The target is a glycoside hydrolase from Methylobacteriaceae.

Target sequence: MIERAGFLAGLRRRPYDPVTFNCWHAASLIERELFGRALPLVEIEGMGFRDRVEAFRSHPERRTWREISAPIDGAFVLMGRARGREHHCGVWLAEGGGRIWHGDTPHGVIDDFPLELAQSRRWRLSYHFPV

Starting binder sequence: MKKLSDEEIKPIRKVVIAVLQAAYFAFQASDDKGGGSPASEEFLRIFLRLLKAIKKAKDEESFAIALEEVKKLVEAIKKELRQ

Folding the sequences together gives this model.
Amino acid sequence: MIERAGFLAGLRRRPYDPVTFNCWHAASLIERELFGRALPLVEIEGMGFRDRVEAFRSHPERRTWREISAPIDGAFVLMGRARGREHHCGVWLAEGGGRIWHGDTPHGVIDDFPLELAQSRRWRLSYHFPV
Amino acid sequence: MKKLSDEEIKPIRKVVIAVLQAAYFAFQASDDKGGGSPASEEFLRIFLRLLKAIKKAKDEESFAIALEEVKKLVEAIKKELRQ
């Protein structure tokens, strides 16, 4: 069993890389290591974020993930200026009162409250959870 | 009024943030896309201001003030949504 605090501390030390460790990779790692599950998308080298969101939404296994109105521990989060124009993702974790952990340039893995992302970055957030 | 140690502050802040966050998610659920009206944008700014205050709070009075402000915000949101 992985101690969550130690895992997250290790994540903060992983350098950001747009090809090998971006926001999608960080989210996938969190889902796998803390929740024992894969996002419903096979990683394809060179695949852009928008292509990943489209594959996520149209993937045959998408039926096992649904949009929820408020986050639950482990919820996958899509973020962007508008619905359908997402450009970032993360995972909502209950620690510290509920924060989104996300891999972001230039800092690597950081955590923010949903409210901070909604207001200061002007992002719309959607939460997705497996059934 | 006295200052709290870090060990005394952490659990209090966690609870107060949980209360604020519950109110925010209820607000978000009743707002069709997270804002767009002047009233919704003002509520969002107040939520953010309260979050910042809670993160800086160092004593019981500051947390109590923040909780009272959350209560007032929830009542204001309920009143606005009835219109």

All the structures and binding outcomes described here come from computation rather than measurement.

The first round tries Q21→S in the binder's first helix, and once it is made, the predicted interaction with the target is undermined. Q21 hydrogen bonds to the backbone of G97 and G98 in a target loop, whereas the serine variant cannot be placed on the target with any confidence. Glycines leave their backbone accessible, and serine, though polar, is probably too short to reach it. The starting design remains the incumbent.

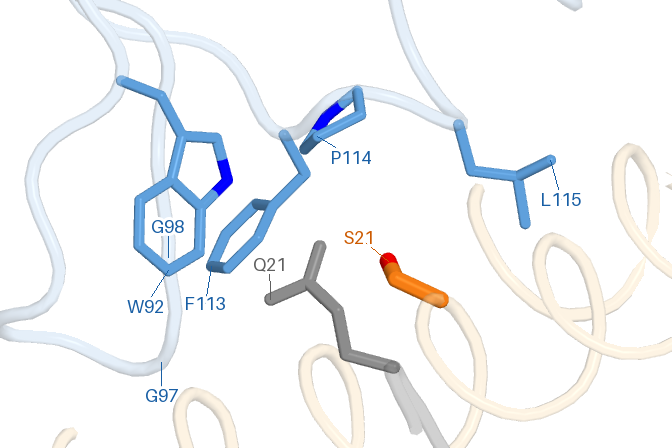
Q21→S near target G97, G98 and F113, with the old side chain in gray, the new one in orange and target residues in blue. Dashes in these pictures mark polar contacts in a single prediction; a bond that most other predictions lack is treated as absent in the text.

In the model for round two, Q21→I + L44→Y appears to leave the binder worse at binding the target. Isoleucine cannot make the glutamine's hydrogen bonds, and tyrosine brings a larger, hydroxyl-bearing ring to the spot in the second helix where L44 touches target Q119. No reliable pose emerges, and we cannot divide the blame between the two mutations.

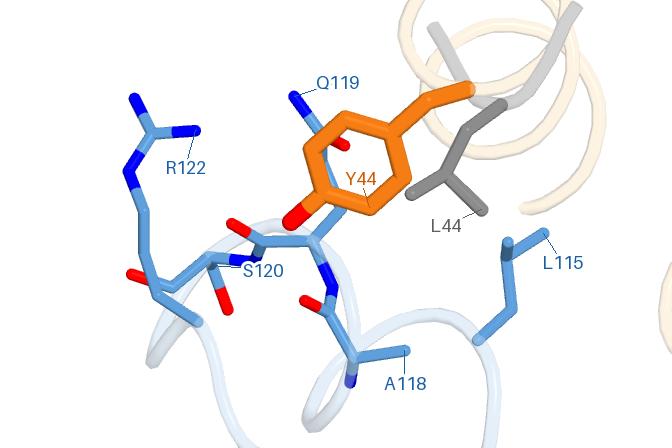
L44→Y near target L115, A118 and Q119, with the variant laid onto the earlier design's pose.

The modelled interface after round three's F47→W is plausibly less stable. F47, in the second helix, rests against target L115, a natural hydrophobic partner. The bulkier indole may not fit there, although the variant's placement is too uncertain to show a clash.

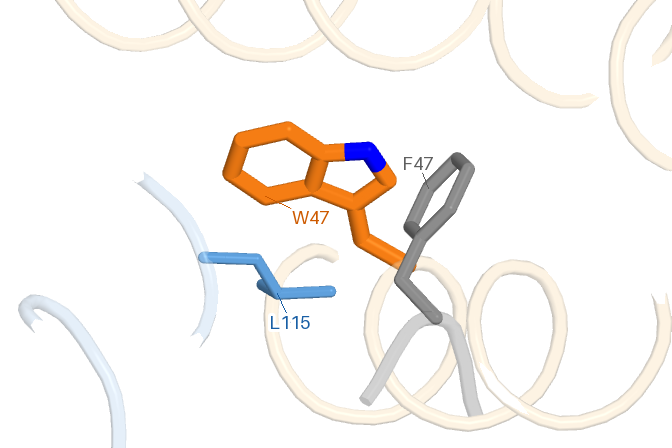
F47→W beside target L115.

Round four, Q21→A, amounts to a predicted setback. A methyl group has neither the reach nor the polarity to engage the backbone of target G97 and G98, and again the binder finds no convincing pose. Alanine suits a helix well, so the missing amide is the likelier explanation.

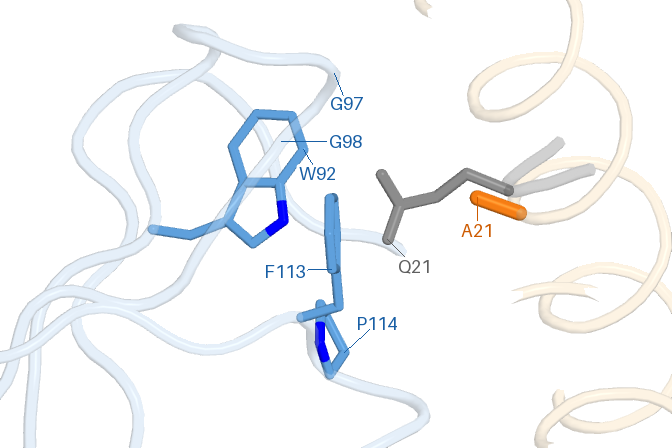
Q21→A near target G97 and G98, with the variant laid onto the earlier design's pose.

Once K14→N is made in round five, the predicted interaction is greatly strengthened. K14, in the first helix, only grazes target G97, while the asparagine settles against G96. A short, neutral side chain may lie more comfortably along this glycine loop than a long, charged one, though so modest a change in contact hardly explains the size of the gain. This variant becomes the incumbent.

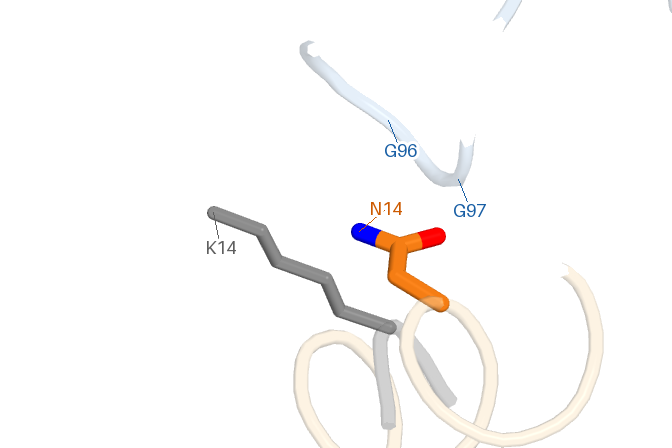
K14→N beside target G96 and G97.

Round six brings Y24→F, which in this model appears to leave the binder no better or worse at binding. The ring, on the first helix, keeps its contacts with target P114 and L115 and adds A118. These are all nonpolar partners, and the hydroxyl seems dispensable in this setting. The incumbent keeps its tyrosine.

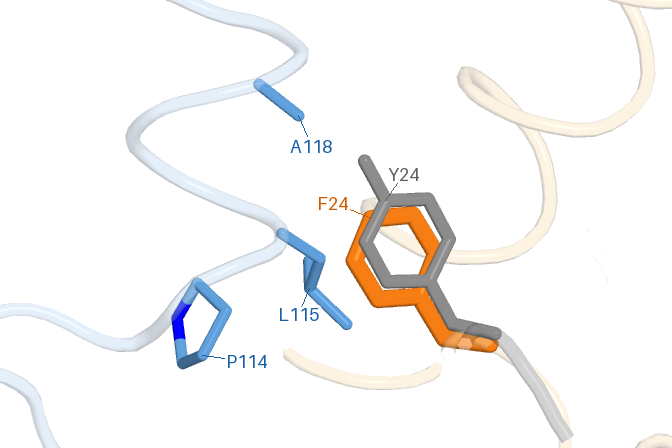
Y24→F beside target P114, L115 and A118.

After Q28→E in round seven, the modelled interface is plausibly as stable as before. Q28, farther along the first helix, has no consistent partner, and the glutamate just brushes target R124. The charges are complementary, but such a glancing encounter seems to add little, and the mutation is not kept.

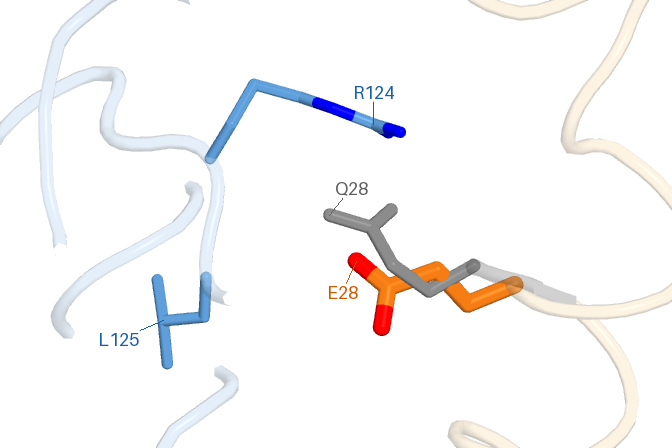
Q28→E near target R124 and L125.

For round eight, F47→L, the prediction is a neutral change. Leucine meets target L115 as the phenylalanine does, so an aromatic ring does not look essential. Elsewhere, binder L48 and K52 gain contact with target E116, the salt bridges from binder D32 to target R124 and binder K55 to target E116 disappear, and K55 comes near the like charge of target R99. These shifts may offset one another, and F47 stays.

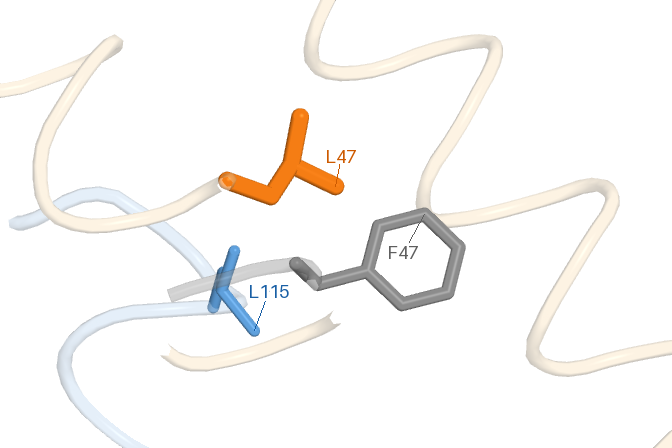
F47→L beside target L115.

With L48→D in round nine, the predicted interaction is preserved at about the incumbent's level. L48, in the second helix, touches target L115 and Q119, and aspartate retains only Q119. That a charge can replace leucine so cheaply suggests this position depends little on hydrophobic burial. The incumbent is unchanged.

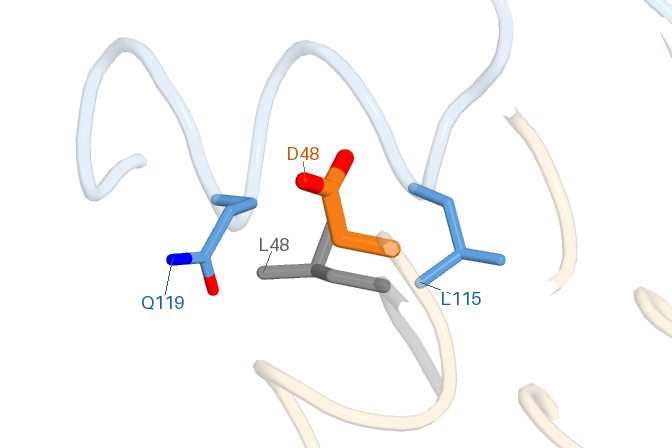
L48→D near target L115 and Q119.

In the model for round ten, L44→F appears to make the binder better at binding the target. In the incumbent, L44 scarcely reaches target L115, but the phenylalanine lies across L115, A118 and Q119. The broader ring presumably covers a stretch of target helix that leucine leaves open. The gain comes despite binder Q21 losing contact with target F113 and binder D32 losing its salt bridge to R124. F44 joins N14 in the new incumbent.

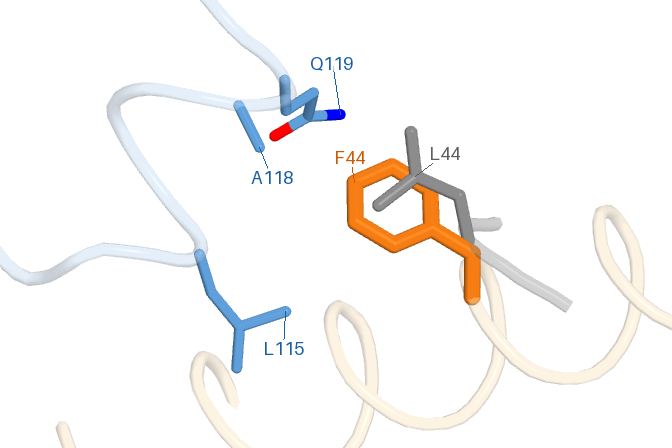
L44→F beside target L115, A118 and Q119.

Round eleven returns to Y24→F, now alongside F44, and the modelled interface is plausibly less stable. Either ring touches target L115, and binder Q21 even regains target F113, so the contacts do not account for the loss. A mutation that was neutral earlier is costly here, perhaps because F44 alters the surroundings of the ring. Y24 stays.

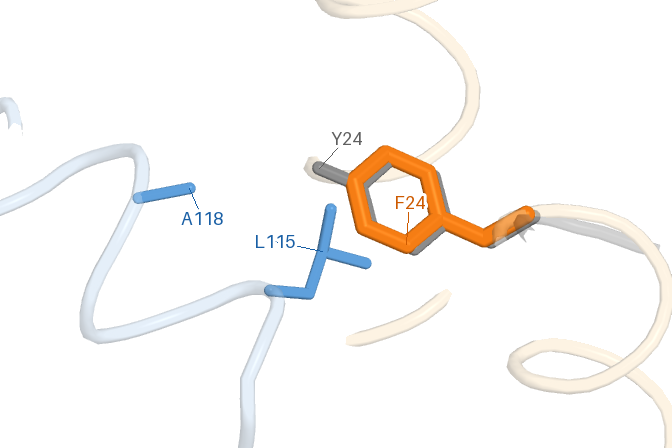
Y24→F near target L115 and A118.

Round twelve, Y24→F + S40→T, also comes out as a predicted setback. F24 reaches target A118 as well as L115, and binder Q21 picks up P114, while position 40 in the second helix makes no lasting contact as serine or threonine. The previous round suggests Y24→F could be enough to cause the loss, and the threonine does not rescue it. Neither is kept.

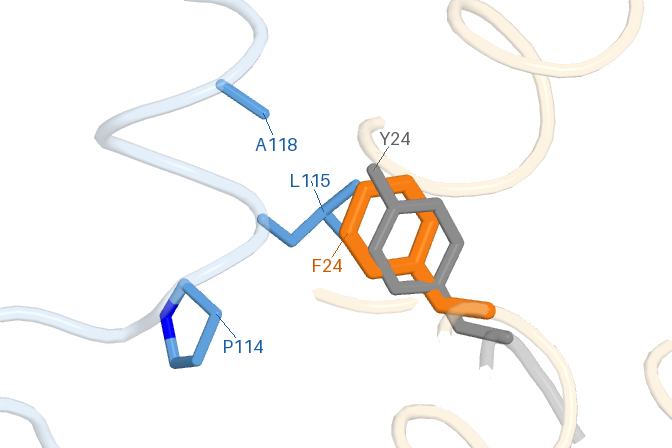
Y24→F near target P114, L115 and A118, in the variant that also carries S40→T.

Once Q21→W is made in round thirteen, the predicted interaction is severely undermined, and no trustworthy pose remains. Tryptophan trades the slender amide that bonds to target G97 and G98 for a large, rigid ring. With smaller replacements also faring poorly, the site seems to need glutamine's particular combination of reach and hydrogen bonding.

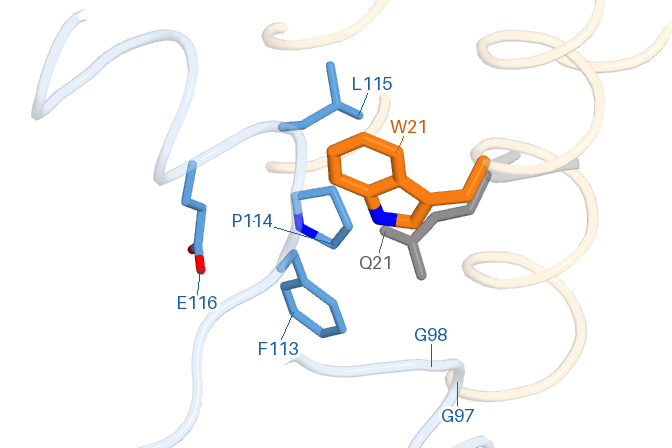
Q21→W near target G97, G98 and F113, with the variant laid onto the earlier design's pose.

In round fourteen's model, F25→W appears to leave the binder far worse at binding. F25, in the first helix, nestles among target A70, P71 and P114. Tryptophan keeps A70 and P71 but exchanges P114 for W92. Prolines make good partners for aromatic rings, and I would infer that the indole is too large to sit between these two loops as the phenyl does. F25 stays.

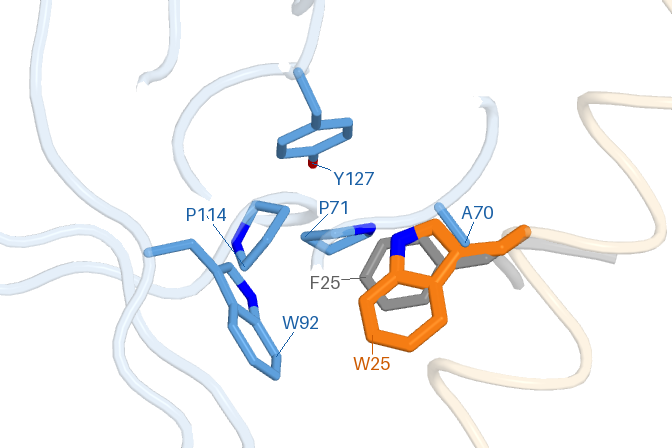
F25→W among target A70, P71, W92, P114 and Y127.

After D31→V + L48→V in round fifteen, the modelled interface is plausibly more stable. Position 31, in the first helix, has no regular target contact before or after, and V48 gives up target L115 while keeping Q119. Meanwhile binder Q21 recovers target F113, and binder D32 recovers its salt bridge to R124. Removing the charge next to D32 or trimming the side chain near F44 might let the binder seat better, but neither mutation is tested alone. Both pass into the incumbent.

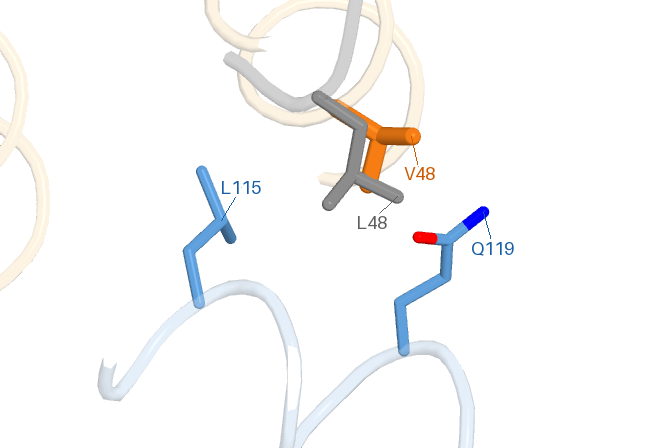
L48→V near target L115 and Q119, in the variant that also carries D31→V.

Round sixteen, R45→S, is predicted to be a neutral change. Neither side chain at this second-helix position engages the target persistently, which probably explains why losing the charge matters so little. R45 is retained.

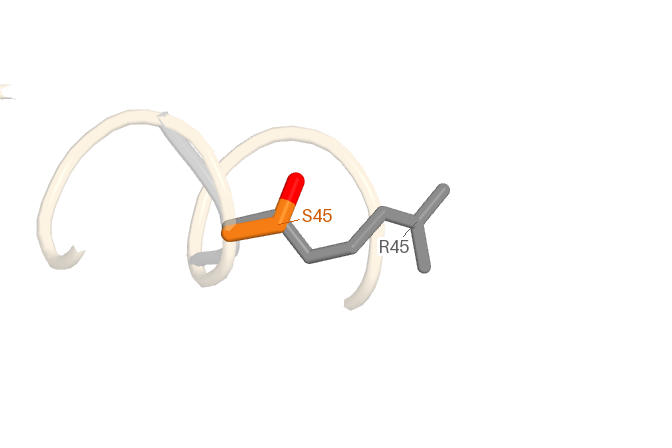
R45→S, with no target residue close enough to be drawn.

The best design overall is the one from round fifteen, carrying K14→N + D31→V + L44→F + L48→V. Its interface is modelled with confidence, and it is predicted to bind far better than the starting design.

Final binder sequence: MKKLSDEEIKPIRNVVIAVLQAAYFAFQASVDKGGGSPASEEFFRIFVRLLKAIKKAKDEESFAIALEEVKKLVEAIKKELRQ

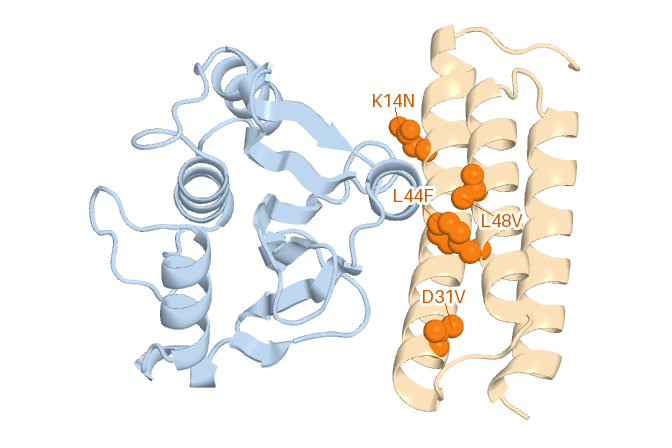
The whole final complex, with the target in pale blue, the binder in pale orange and the side chains that differ from the start as orange spheres.

Against this target, the predictions favor a first helix that fits closely along the G96–G98 loop. That means a compact asparagine at binder position 14, I17 and A18 against target G97, and above all glutamine at 21 to hydrogen bond with the backbone. They favor phenylalanine at 25, among target A70, P71, P114 and Y127, and tyrosine at 24 against L115 once F44 is present.

On the second helix, they favor phenylalanine at 44 across target L115, A118 and Q119, with phenylalanine or leucine at 47 and L51 completing the cover around L115. Position 48 tolerates a smaller side chain, with valine favored in company with V31. Salt bridges from binder D32 to target R124 and binder K55 to target E116 flank this core, though neither looks indispensable, and the changes tried at 28 and 45 offer little. The models argue against replacing Q21, removing the Y24 hydroxyl alongside F44, or putting tryptophan at 21, 25 or 47.